Interviewer: The target is a C-type lectin domain-containing protein from Fusarium: MWFVLTFMSHLSLTSANFLRNDMLGWNPSYNSSTYYWLCGTNTTAARSDCEYALDKAIHSPLLTEIGKNTTMWAWFNSCKVTVSTNENYDTVNGPIQMDEFRDVVNWGFGSLCGLGMQRTWLTPHNNTWYAYVTETAWELDNRL

The starting minibinder is: MKKKVRIEWDPKDHPDSLSSVKDIKDYLKKNKIKFKEKGNMLTAEVDEDDVASLKFLASKPKKGGMIMKVSDLNNN

Designer: All structures and outcomes here are computed predictions, untested by experiment.

Interviewer: First comes I67A/M68L/V70I, in the binder's fourth strand. I67 rests against target K56, S60, L62, M72 and A74, while M68 and V70 pair backbones with target W73 and T71. Which way does predicted affinity move?

Designer: It stays about level. A67 only grazes the target, but L68 adds contact with target W73, possibly compensating. Both backbone pairings survive.

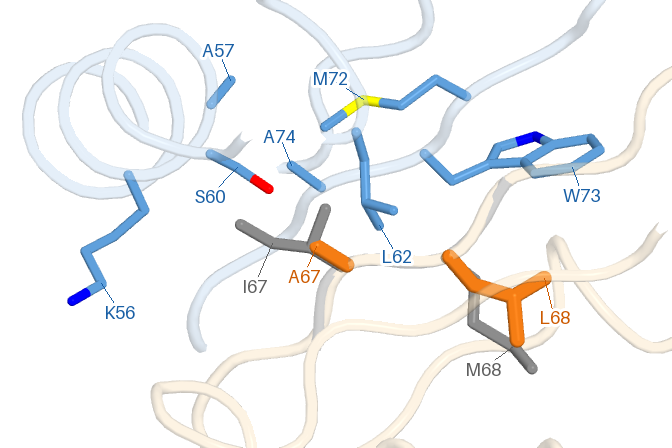
I67A and M68L near target L62, M72 and W73, with old side chains gray, new ones orange and target residues blue. Here and below, any dashes link polar atoms that lie close in one sampled model; the text follows the consensus of the predictions, so the two can differ.

Interviewer: I67L/S71K also replaces a serine hydrogen-bonded to target T70. Claim: it is predicted to beat the running best, still the starting design. Agree?

Designer: Disagree; it is predicted to bind far worse. L67 shifts toward target T70, K71 finds no steady partner, and bonds to target N77 and L62 disappear. The strand probably sits differently.

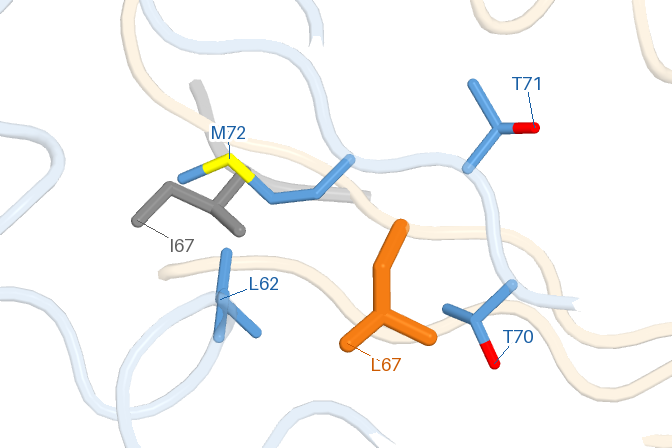
I67L near target L62, T70 and M72, with the old binder overlaid on the new pose.

Interviewer: In M66Q/K69I, M66 pairs with and leans on target W75, and K69 bonds to target L62's backbone. What is predicted for complex formation?

Designer: Little change. Q66 keeps methionine's contacts. I69 still touches target L62, T70 and M72 but cannot make that bond, and bonds to target S60 and N77 go too. The contacts don't explain the tie.

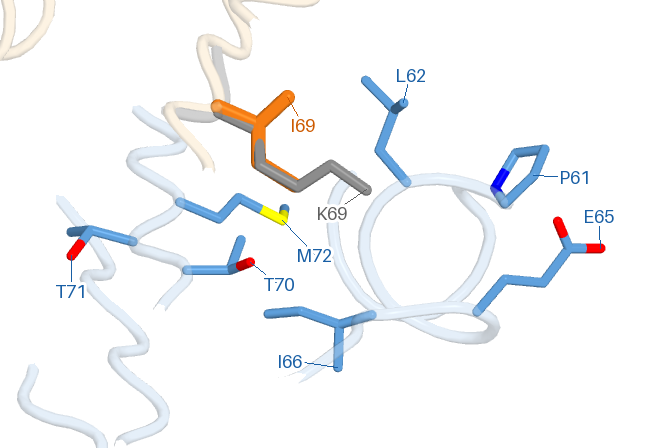
K69I near target L62, T70 and M72.

Interviewer: K55L/P61L changes a helix lysine lying on target W73 and a loop proline touching target T136. True or false: it would outperform the running best in prediction.

Designer: False, it would underperform. Both contacts remain and L55 also reaches target N142, R143 and L144, but binder G64 loses its backbone bond to target N77. Removing proline may loosen that loop.

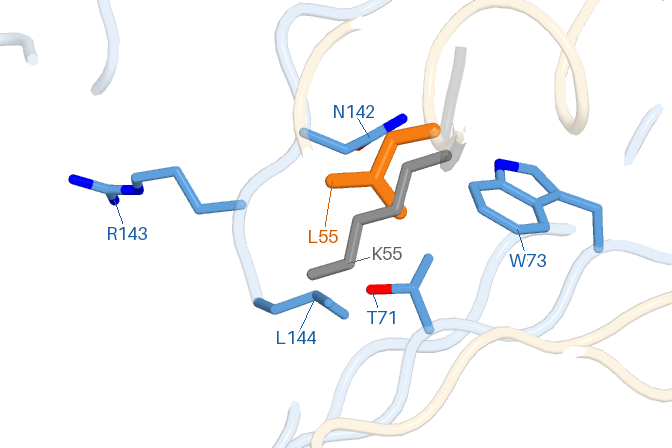
K55L near target W73, N142, R143 and L144.

Interviewer: F56H/I67Y changes I67 and a helix phenylalanine with no steady contact. Where does predicted affinity go?

Designer: Downward. H56 bonds to target E139 and Y67 to target K56's backbone, but Y67 leaves target L62 and M72, and bonds to target S60 and N77 vanish. The new polar contacts apparently cannot cover those losses.

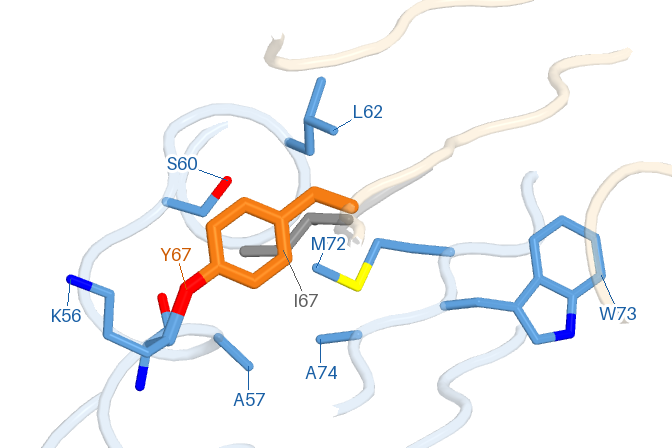
I67Y near target K56, S60, L62 and M72.

Interviewer: A58L/G64A/I67N adds changes at helix A58, against target W73, and G64, the partner of target N77. Claim: the model favors it. Agree?

Designer: Disagree; predicted binding is far worse. L58 keeps its contact, but A64 detaches, and N67 bonds to target K56's backbone while leaving target L62. The loop may need glycine's unusual backbone angles, though no mutation is isolated.

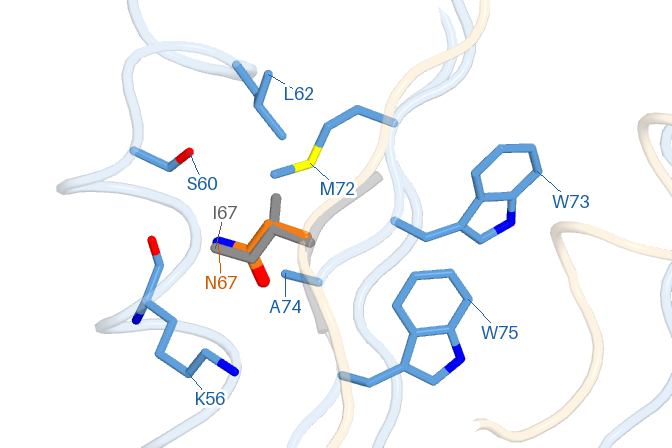
I67N near target K56, L62, M72 and A74.

Interviewer: F56K/K69R changes the uninvolved phenylalanine and the lysine bonded to target L62. What do you predict for the complex?

Designer: Formation is predicted to be favored, making this the running best. R69 bonds to the backbones of both target P61 and L62, plausibly because arginine offers more hydrogen-bond donors. Binder K56 brushes target E139 and N142, and may contribute.

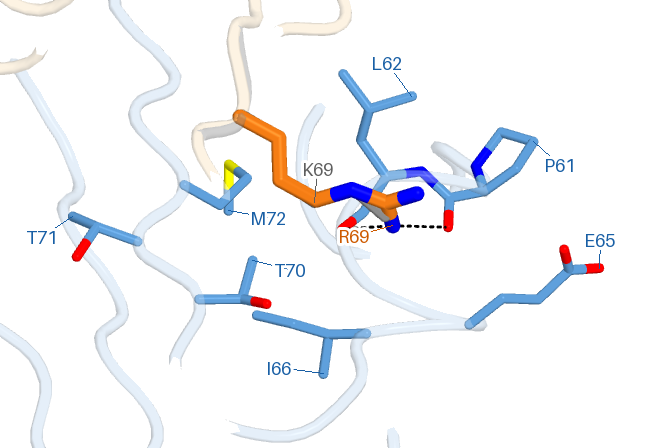
K69R near target P61, L62, T70 and M72.

Interviewer: On that background, M66Y/I67Y replaces the residues against target W75 and the patch around target L62. True or false: predicted binding improves.

Designer: False, it falls sharply. Y66 keeps its contacts, but Y67 again abandons target L62 and M72, and binder D10 loses its bond to target S60. Tyrosine seems a poor fit at 67.

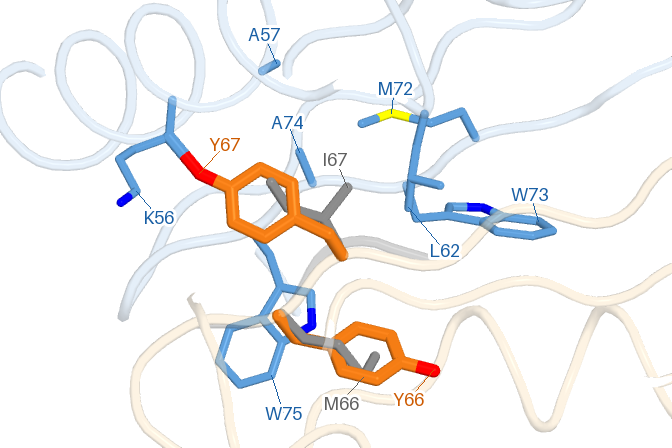
I67Y and M66Y near target L62, M72 and W75.

Interviewer: S71E/N75K changes the serine bonded to target T70 and a loop asparagine grazing target N69. Which direction for predicted affinity?

Designer: Down. K75 settles against target N69, but E71 touches target T70 without bonding. As with lysine, a longer side chain probably cannot reproduce serine's short-range bond.

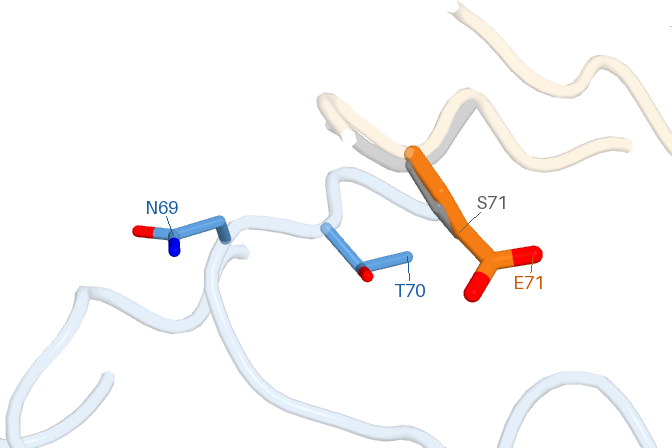
S71E near target N69 and T70.

Interviewer: M66I/V70L alters strand residues resting on target W75 and W73. Claim: it is a better predicted binder. Agree?

Designer: Disagree; it is modelled as worse. Both keep their backbone bonds and tryptophan contacts, so the contacts offer no explanation.

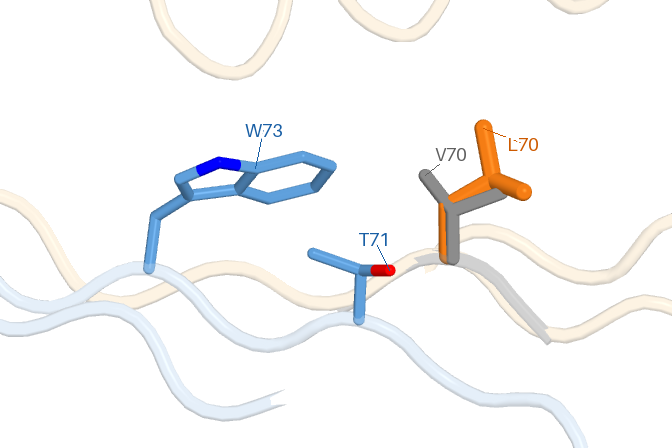
V70L near target T71 and W73.

Interviewer: K55R/K60I changes the lysine on target W73 and a loop lysine skimming target W75 and E139. What is the forecast for complex formation?

Designer: Essentially unaffected, by prediction. R55 adds a bond to target T71 and contact with target L144, while I60 has no steady partner. A gain and a loss may cancel.

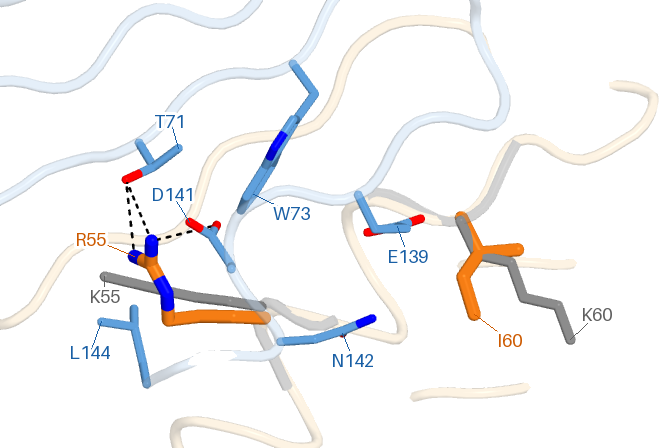
K55R and K60I near target T71, W73, E139 and L144.

Interviewer: In K56N/M66F, the lysine brushes target E139 and N142, and the methionine covers target W75. True or false: the prediction beats the running best.

Designer: False, they tie. N56 bonds to target N142 and F66 keeps methionine's contacts. An exposed hydrogen bond may add little, since water competes for it.

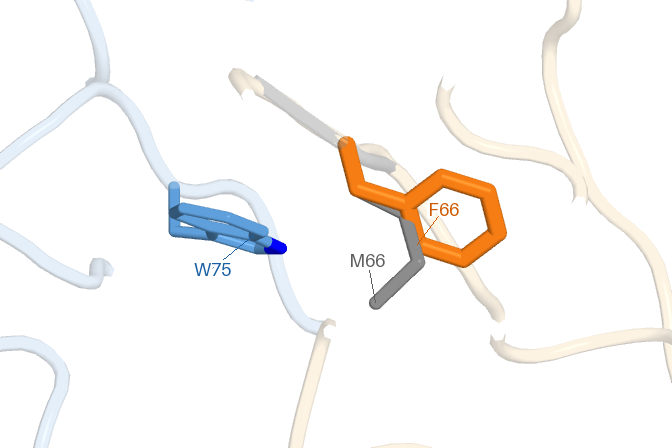
M66F beside target W75.

Interviewer: K62R/M68W/V70Y changes a loop lysine against target W75 and the strand partners of target W73 and T71. How does predicted affinity respond?

Designer: It drops steeply. The strand pairing holds, but R62 hardly reaches target W75 and binder S59 loses its bond to target K80. Two large rings may crowd the helix beside target W73.

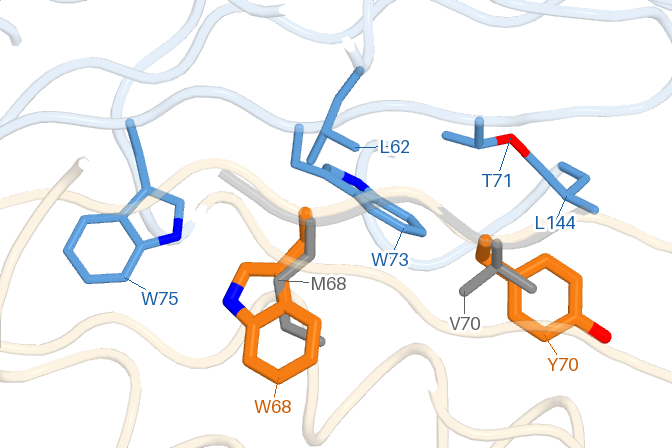
M68W and V70Y near target T71, W73 and W75.

Interviewer: K62F/G64Q/I67H changes that lysine, the glycine now skimming target W75, F76 and N77, and I67. Claim: predicted binding strengthens. Agree?

Designer: Disagree; it is predicted to be much weaker. F62 and Q64 make only glancing contact, and H67 loses target L62. Either the altered loop or the less hydrophobic 67 could be responsible.

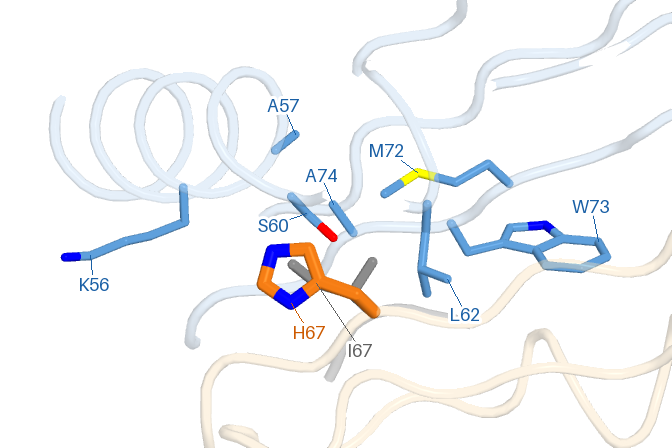
I67H near target K56, S60, L62 and M72.

Interviewer: K55H/K56R swaps the helix lysines near target W73 and E139. What is expected for the complex?

Designer: No real change is predicted. H55 still lies on target W73, and R56 has no steady contact, suggesting the lysine's light touch matters little.

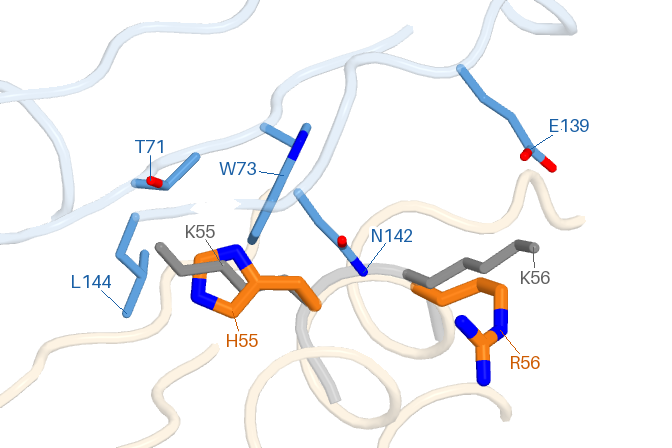
K55H and K56R near target W73, E139 and N142.

Interviewer: H14F/M66G changes a loop histidine with no steady contact and the methionine on target W75. True or false: it is predicted to outperform the running best.

Designer: True, and it takes over. F14 rests against target K56, which binder I67 releases along with target S60. G66 keeps the backbone bond to target W75, so a side chain there appears dispensable. Either mutation could supply the gain.

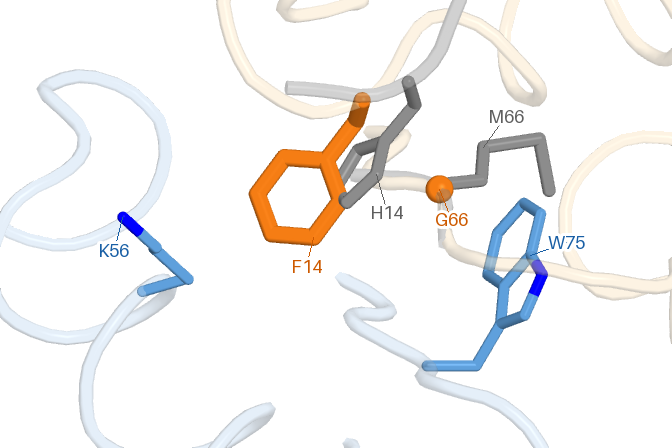
M66G and H14F near target W75 and K56.

Interviewer: Next is A52G/K62N/I67R. Helix A52 has no steady contact, K62 now bonds through backbone to target W75, and I67 touches target L62, M72 and A74. Which way does predicted affinity go?

Designer: Neither way. G52 grazes target R143 and N62 detaches. R67 bonds to target K56's backbone, and its long stem retains target M72 and A74. It leaves target L62, but binder D10 moves against that residue, perhaps compensating.

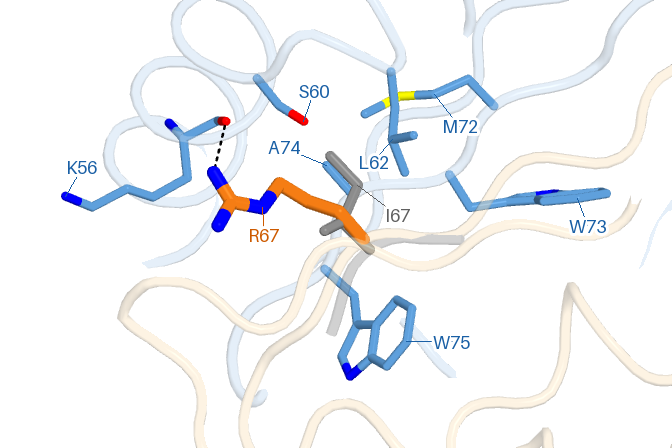
I67R near target K56, S60, M72 and A74.

Interviewer: E8S/F14N/K55R changes residues touching target L62, K56 and W73 respectively, with E8 in the first strand. Claim: it beats the running best in prediction. Agree?

Designer: Agree, it is predicted to bind better. N14 bonds to target K56, and R55 again reaches target T71 and L144. S8 withdraws from target L62 as binder D10 moves in, while R69 loses its bond to target P61. Added polar contacts may help, but K55R earlier featured in a tie, so the credit is uncertain.

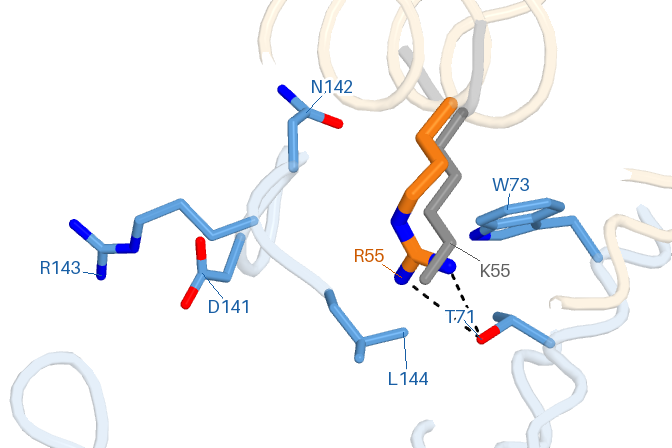
K55R near target T71, W73 and L144.

Interviewer: Which design is best overall?

Designer: That last one, carrying E8S/H14N/K55R/F56K/M66G/K69R. It is predicted to bind far better than the start, with a confidently modelled interface: MKKKVRISWDPKDNPDSLSSVKDIKDYLKKNKIKFKEKGNMLTAEVDEDDVASLRKLASKPKKGGGIMRVSDLNNN

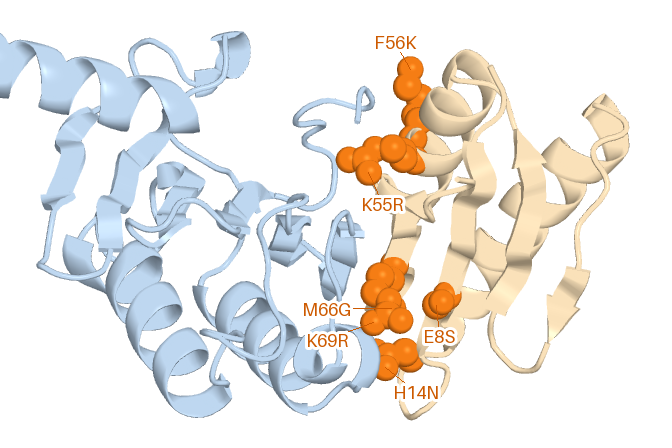
The final complex, with the target pale blue, the binder pale orange and changed side chains as orange spheres.

Interviewer: What does this target want from a binder?

Designer: The predictions favor a strand whose backbone, at binder 66, 68, 70 and 72, pairs with target W75, W73, T71 and N69. Binder 66 needs no side chain, while 68 and 70 suit moderate hydrophobic ones, such as methionine and valine. Isoleucine at 67 covers target L62, M72 and A74, though designs with alanine or arginine hold level. Arginine at 69 reaches target L62's backbone, and serine at 71 bonds to target T70.

Around the strand, the predictions favor binder R55, A58 and S59 against target W73, P61 and G64 kept in the loop, and D10 and N14 as polar partners for target S60 and K56. With the caution that mutations came in groups, they argue against rings, leucine or asparagine at 67, paired bulky aromatics at 68 and 70, long charged residues at 71, and replacing G64.